The target is a MarR family winged helix-turn-helix transcriptional regulator from Pseudomonadota. Its site is a largely hydrophobic, mostly helical surface that brings together residues from near both ends of the chain. The binder is a nanobody (VHH).

Target sequence: MDWQRQLNVLLKPLGLTQPQFAILAVCGWLTRDCEQITQHSIANFTGMDRMHISQIVSRLERDGLIEKRIDPQDQRANLLSLSKEGLAQLRIAMPVVEAFDTAFFVKTASRD

Starting nanobody: QVQLVESGGALVQPGGSLRLSCAASGFSDNILAMSWYRQAPGKEREWVAAIYIRSGKTSYEDSVKGRFTISRDDARNTVYLQMNSLKPEDTAVYYCARADAEPGGLELYWGQGTQVTVSS

Modelled complex:
Amino acid sequence: MDWQRQLNVLLKPLGLTQPQFAILAVCGWLTRDCEQITQHSIANFTGMDRMHISQIVSRLERDGLIEKRIDPQDQRANLLSLSKEGLAQLRIAMPVVEAFDTAFFVKTASRD
Amino acid sequence: QVQLVESGGALVQPGGSLRLSCAASGFSDNILAMSWYRQAPGKEREWVAAIYIRSGKTSYEDSVKGRFTISRDDARNTVYLQMNSLKPEDTAVYYCARADAEPGGLELYWGQGTQVTVSS
Repeated sequence: MDWQRQLNVLLKPLGLTQPQFAILAVCGWLTRDCEQITQHSIANFTGMDRMHISQIVSRLERDGLIEKRIDPQDQRANLLSLSKEGLAQLRIAMPVVEAFDTAFFVKTASRD
Repeated sequence: QVQLVESGGALVQPGGSLRLSCAASGFSDNILAMSWYRQAPGKEREWVAAIYIRSGKTSYEDSVKGRFTISRDDARNTVYLQMNSLKPEDTAVYYCARADAEPGGLELYWGQGTQVTVSS
């Protein structure tokens, strides 16, 4: 089972796929000092395809985890931020993902 | 090897209650989550409830929220599913699952299942 498929299994109870989690996590990181970012910011940070990011962001907005607003300086662009629900989901998911990533990339045996 | 054994499945009338148990035969420090799944005849196995071990956070599929409660015995790797207000659509084989973080990736353990039938 590959990294993405295994991570999808762990995220299923939260209603998240790995790409959805990745976008939430990037949003949380990029907005820690600044409340809003764009899909361009996410694309630059992740290197993900812009159409794929747009589809994920739309899904996350529909699910109430990300908020979109029209950029007042460019009405053809949207500003993104995490909702309270999105931040709560990220806080639950992040420790699980971190523990999984640590184990996935380490070849040493478990404690016992 | 880790073995998961479910118990508590029975025939019950609509509106009734059951408590399922899932006992593990081994201990591990690497447990990420424990879950319940169910599979009705001719359907795909579906997720029902989960508990994340480190945080203690629980999560439920929408159709069981408010009726089912997942819990864990902190001293044991034992998980329970309290099922209240049972409906005929809850009829399924219920499976316990455990996700462990092992070197190289996720290890999924499944029990053999316990039958729950809700019928008059």

All structures and binding effects described here come from computation, and none has been measured at the bench. Numbering is sequential along each chain and follows no antibody scheme.

At the start, the nanobody's L32 in CDR1 rests on target L10, while framework W47 and the CDR2 residues A50, Y52 and S59 surround target P13. In CDR3, L106 lies against target Q6, V9, L10 and F100, and G104 forms a backbone hydrogen bond with target A103. Each step modifies the running best and is compared with it.

## Step 1: Position 50

What does A50M do in CDR2? The modelled interaction gets stronger, and this variant becomes the running best. Like alanine, methionine contacts target P13, while the binder's Y52 loses its contact there. The longer side chain may cover the proline ring more fully.

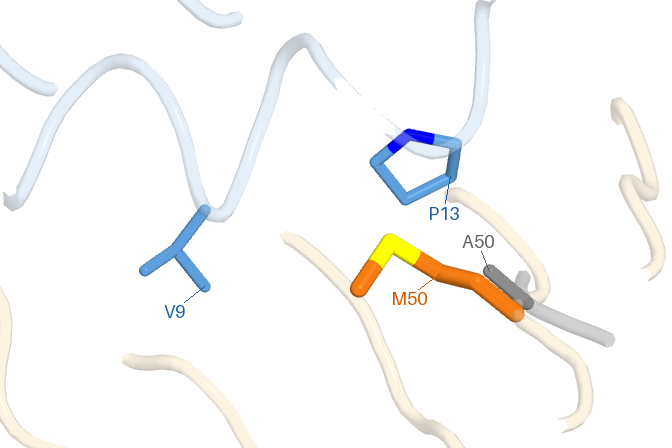
A50M beside target V9 and P13, with the old side chain gray, the new one orange and target residues blue. Throughout, dashed lines are the polar contacts of just the one model drawn; only those that persist from model to model count as bonds in the text.

## Step 2: CDR2 and CDR3

How does M50A/R54V/P103G fare? It ranks far worse. Valine loses the contact R54 makes with target P95, and the binder's K57 and L106 lose target L14 and L10, respectively. Binder position 103 stays marginal. Reversing step 1 may contribute, but no substitution is isolated.

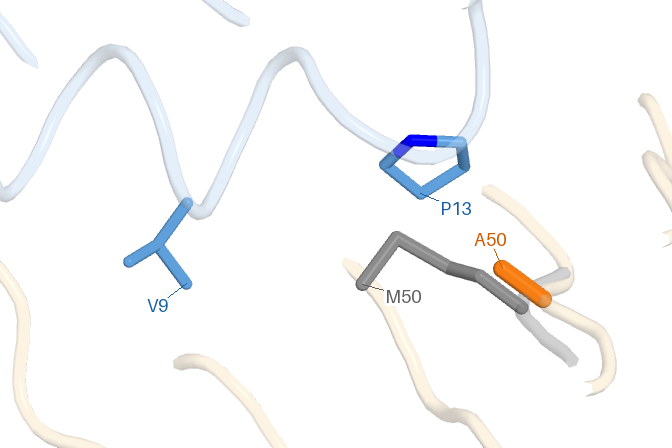
M50A near target V9 and P13.

## Step 3: Position 50 and two glycines

What follows from M50I/G104L/G105F? The set is computed to be highly unfavorable. No reliable pose emerges, so the new contacts are unknown. Both CDR3 glycines lie near target A103, where bulky replacements may distort the loop.

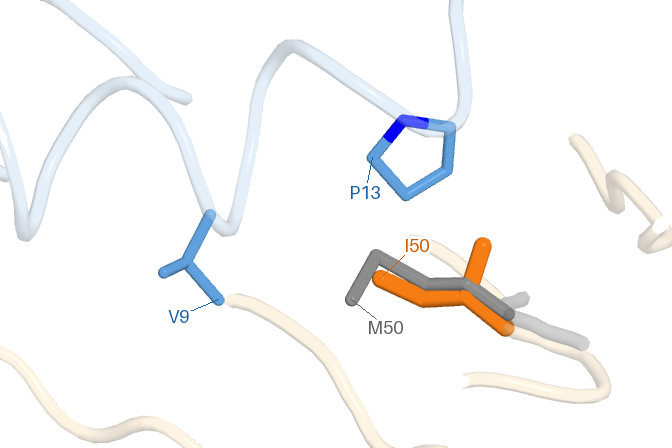
M50I with target V9 and P13.

## Step 4: Acidic residues in CDR3

How does A101E/G104E/L106I compare? It is predicted to diminish binding sharply, with no dependable placement of the nanobody. Two small residues near target A103 become glutamates, plausibly a poor match for nonpolar surroundings, and the binder's well-connected L106 changes shape too.

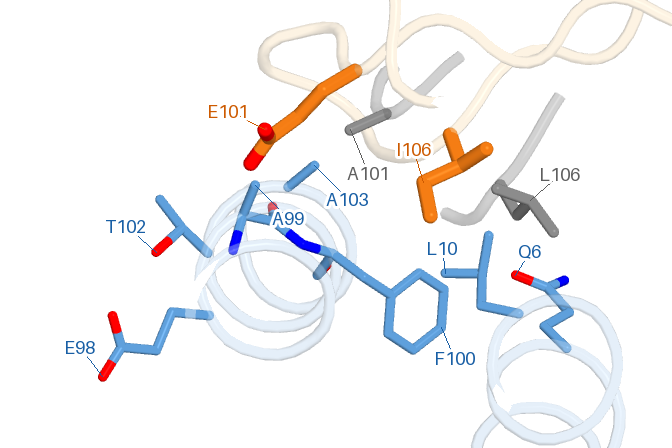
L106I and A101E laid onto the earlier design's pose, near target Q6, L10, F100 and A103.

## Step 5: A basic residue in CDR3

What about G104R/L106I? This also ranks far worse and yields no trustworthy pose. Opposite charges at binder position 104 fare alike, suggesting that the trouble lies in losing glycine, in the shared L106I, or in both.

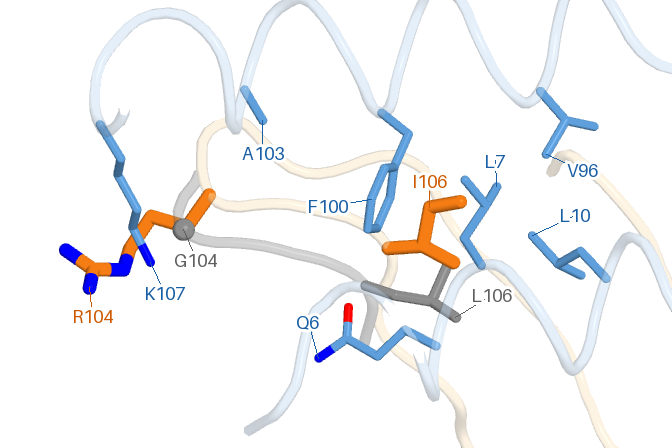
L106I and G104R with target Q6, L10, F100, A103 and K107.

## Step 6: CDR1 and CDR3

What is the effect of L32Y/P103N? The pair is predicted to be very harmful, leaving the pose uncertain. In the running best, L32 nestles against target L10 and V96, whereas the binder's P103 only grazes the surface. Crowding by tyrosine is a reasonable, unproven explanation.

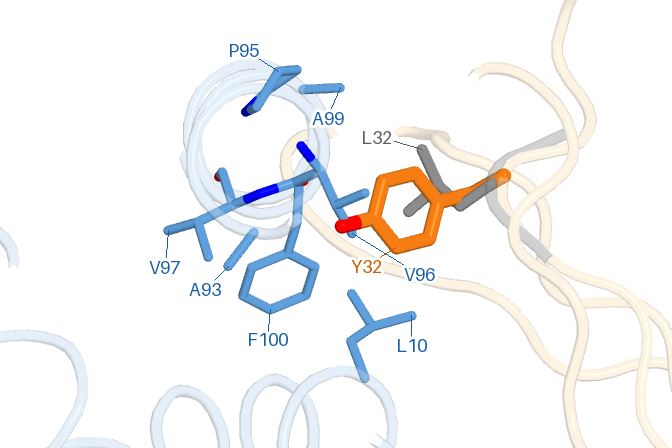
L32Y laid onto the earlier design's pose, among target L10, V96, A99 and F100.

## Step 7: All three loops

Where does A33M/K57Y/L108E rank? It ranks better and is carried forward. In CDR1, M33 reaches target V9 and L10, where alanine has no stable contact. In CDR2, Y57 keeps lysine's contacts with target L14 and I92, while E108 in CDR3 merely brushes target V9.

The binder's Y52 also gains target I92, and its R54 loses target P95. Added hydrophobic coverage probably helps, although the three substitutions share the credit.

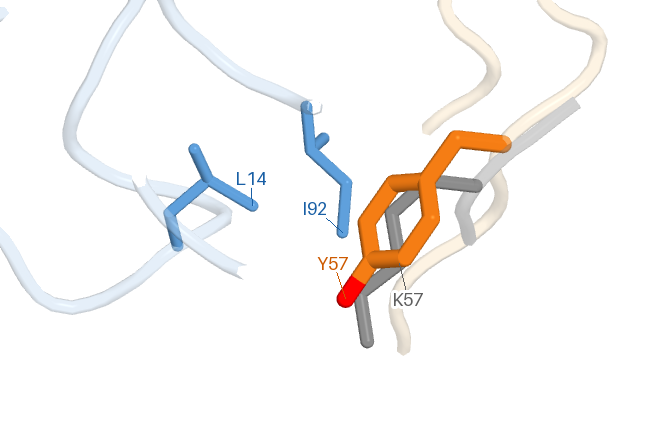
K57Y beside target L14 and I92.

## Step 8: Two valines

What happens with L32V/Y57V? The modelled interaction gets much weaker. V32 keeps target L10 and V96 but loses F100, and V57 keeps target I92 but loses L14. Valine is hydrophobic, yet it appears too short to span these surfaces.

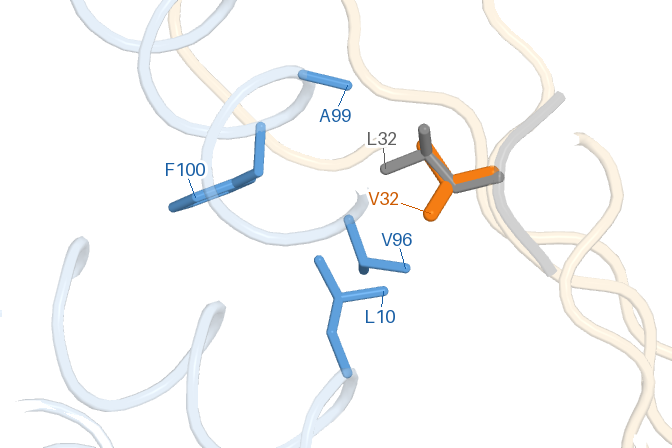
L32V with target L10, V96, A99 and F100.

## Step 9: Two alanines

How does M50A/I53A in CDR2 fare? It is predicted to boost binding and becomes the running best. A50 still touches target P13, and position 53 has no lasting contact either way. The binder's W47 gains target K12 and its Y52 regains target P13, although its L32 loses target V96.

Methionine is favored in step 1, so either its value depends on neighbors such as the newly added M33, or I53A outweighs its loss.

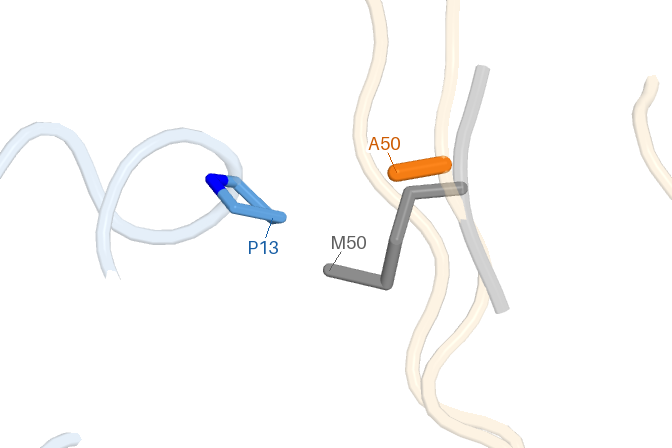
M50A next to target P13.

## Step 10: Positions 33 and 104

What does M33I/G104Y do? It is computed to be unfavorable. I33 retains target L10 and P13 but loses V9. Y104 preserves the backbone bond to target A103, touches target V106 and K107, and hydrogen bonds to the latter's backbone. Extra contacts do not ensure a better design, since lost packing or loop strain may outweigh them.

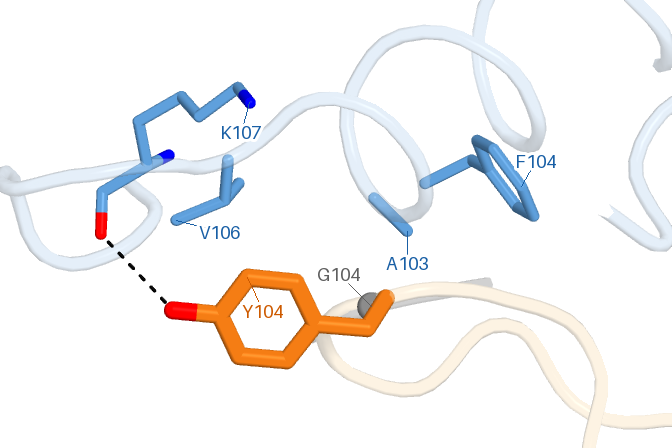
G104Y with target A103, F104, V106 and K107.

## Step 11: Positions 59 and 105

Does S59N/G105L change the ranking? Yes, it ranks worse. N59 reproduces serine's contact and hydrogen bond with target P13. Glycine at 105 lightly touches target Q6, F100, A103 and F104, but leucine skims only Q6, hinting that CDR3 sits less snugly.

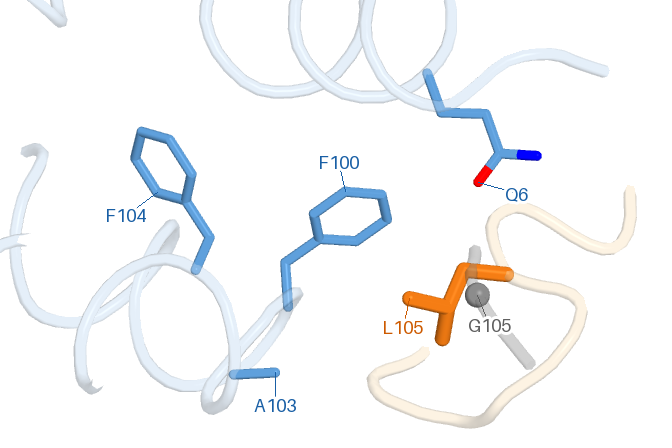
G105L near target Q6, F100, A103 and F104.

## Step 12: Nonpolar residues in CDR3

What comes of A101I/E102M/G104M? The modelled interaction gets weaker. I101 meets target F100, but the binder's L32 loses that same partner. Neither methionine finds a steady contact, and the backbone bond to target A103 disappears. The added hydrophobic bulk seems to go largely unused.

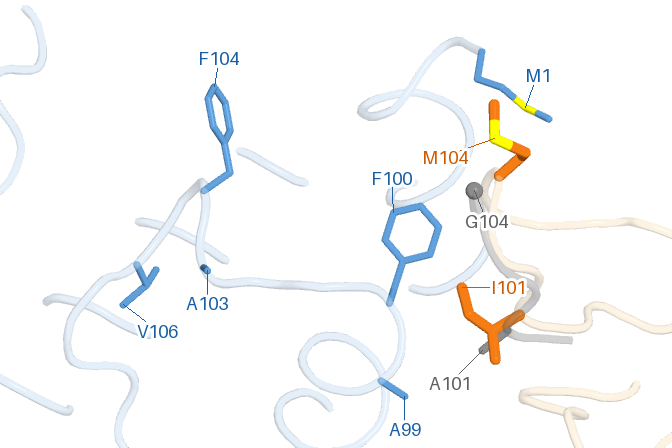
A101I and G104M with target A99, F100, A103 and V106.

## Step 13: Two charges and an isomer

How does Y52E/S55R/L106I compare? It is predicted to be very harmful. Y52 hydrogen bonds to the backbone of target L10 and contacts target P13, L14, I92 and V96; glutamate keeps only V96. R55 stays peripheral, I106 retains leucine's contacts, and the binder's L32, M33 and S59 each lose some packing. Replacing a central aromatic ring with a charge is the likeliest cause.

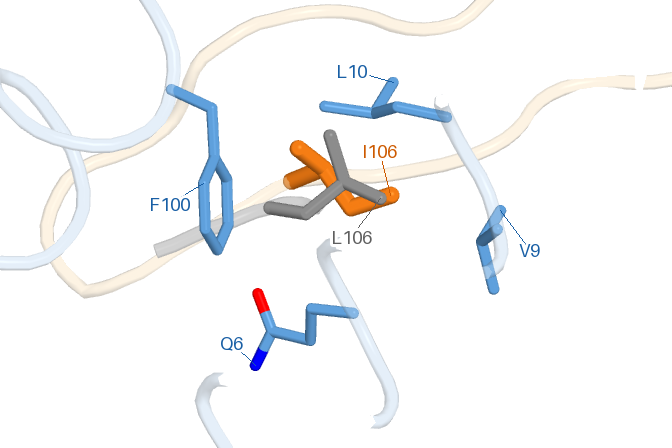
L106I against target Q6, V9, L10 and F100.

## Step 14: The hydroxyl at 57

What does Y57F do alone? It is predicted to be harmless, ranking about the same, and the running best keeps tyrosine. Phenylalanine holds target L14 and I92 and adds P13. The ring appears to do the work here, with little need for the hydroxyl.

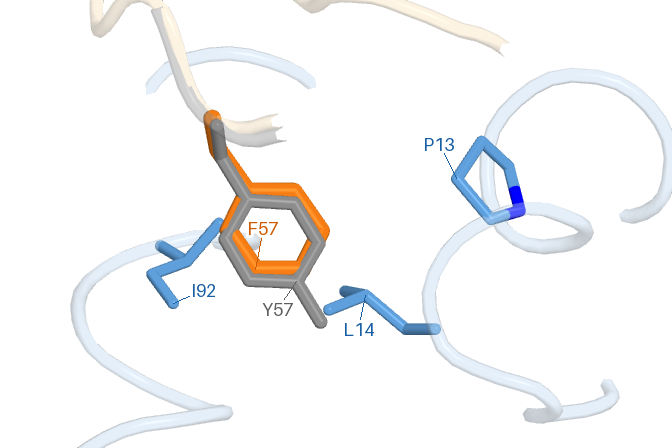
Y57F with target P13, L14 and I92.

## Step 15: Positions 52 and 105

And Y52F/G105L? The pair ranks far worse. Lacking the hydroxyl, F52 cannot hydrogen bond to target L10, and it also loses target I92. The binder's G104 shifts its backbone bond from target A103 to F100, and CDR1 loses contact with target F100 and P13. G105L accompanies a smaller drop in step 11, which suggests, without isolating it, that this hydroxyl matters.

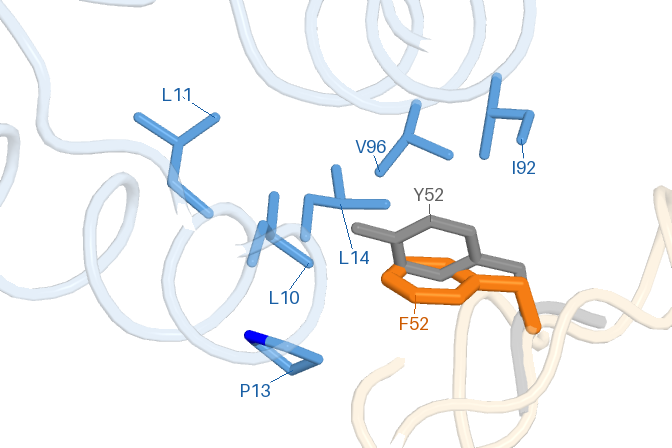
Y52F among target L10, P13, L14, I92 and V96.

## Step 16: Position 104

What is the effect of G104I by itself? It is predicted to diminish binding. The backbone bond to target A103 gives way to a glancing contact with target K107. Glycine may permit a loop shape that larger residues adopt less easily, consistent with every replacement tried here.

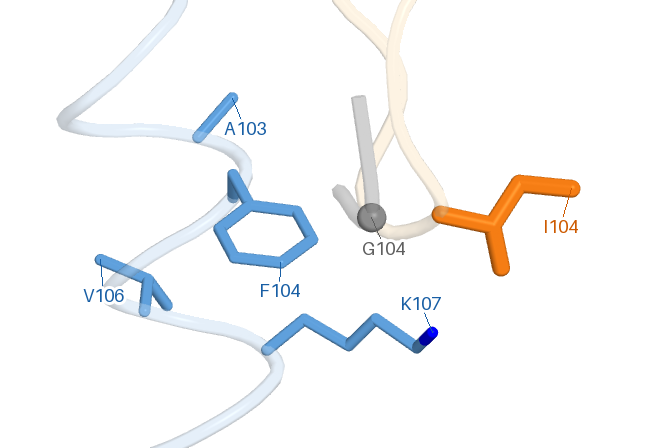
G104I near target A103, F104, V106 and K107.

## Step 17: Positions 33, 52 and 105

How does M33I/Y52G/G105F fare? It is computed to be strongly unfavorable, with no credible pose to inspect. Removing the ring that bridges target P13 and V96 is probably costly, but the other substitutions may contribute.

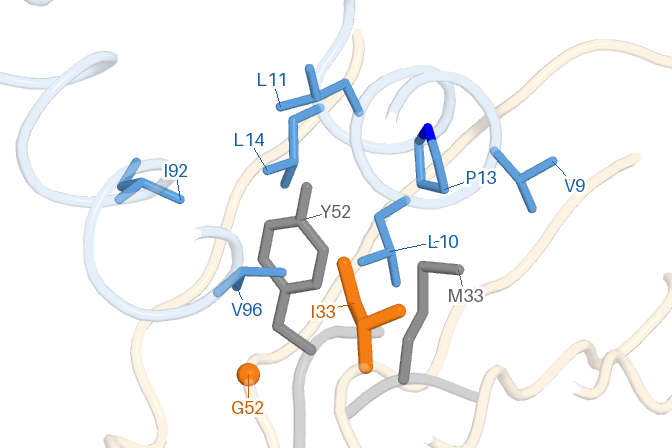
M33I and Y52G with target V9, L10, P13, L14 and V96.

## Step 18: Position 59

What happens with S59P? The ranking is essentially unchanged, and serine stays. Proline still touches target P13 but cannot donate a hydrogen bond to its backbone, and the binder's Y52 loses target I92. Serine's bond therefore looks dispensable.

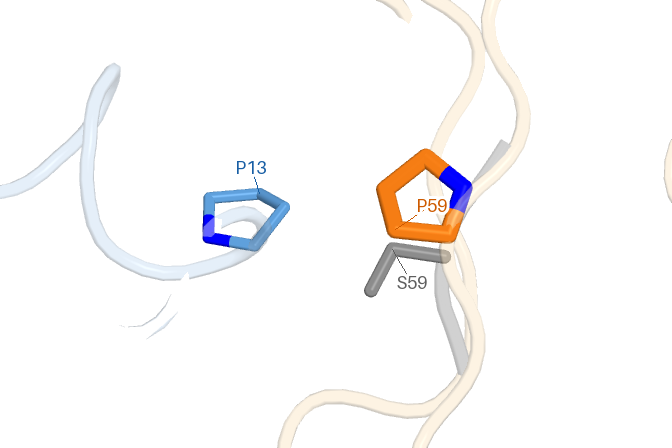
S59P beside target P13.

## Step 19: Position 33

What does M33N do? The modelled interaction gets weaker. Methionine covers target V9, L10 and P13, whereas asparagine only skims the last two. The binder's L32, W47 and Y52 also lose target F100, K12 and I92, respectively. A short, polar side chain seems ill suited to this hydrophobic patch.

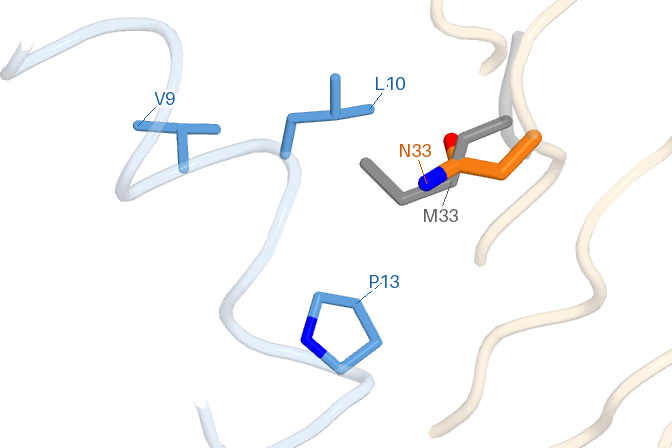
M33N with target V9, L10 and P13.

## What this target wants

The overall best design comes from step 9 and carries A33M/I53A/K57Y/L108E relative to the start. It ranks far better than the starting nanobody, and its interface is predicted with moderate confidence.

Final nanobody: QVQLVESGGALVQPGGSLRLSCAASGFSDNILMMSWYRQAPGKEREWVAAIYARSGYTSYEDSVKGRFTISRDDARNTVYLQMNSLKPEDTAVYYCARADAEPGGLEEYWGQGTQVTVSS

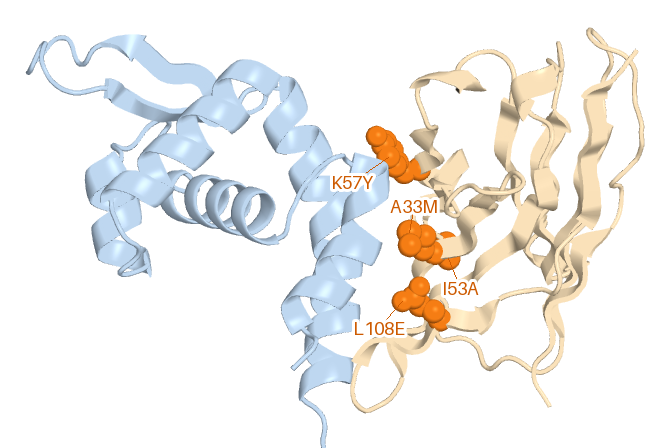
The final complex, with the target pale blue, the binder pale orange and side chains that differ from the start as orange spheres.

The predictions favor nonpolar side chains with enough reach to cover the target's helices. In CDR1, that means leucine at 32 against target L10 and F100, and methionine at 33 across target V9, L10 and P13. In CDR2, they favor tyrosine at 52, for its ring and probably its bond to target L10, and either tyrosine or phenylalanine at 57 over target L14 and I92. Around target P13, alongside the binder's W47, position 59 accepts serine or proline, while the choice of alanine or methionine at 50 may depend on context.

In CDR3, the predictions favor keeping G104, G105 and L106, although only G104 is tested alone. They argue against bulk in place of those glycines, shorter side chains at 32 and 57 together, a short polar residue at 33, and combinations that replace the binder's Y52.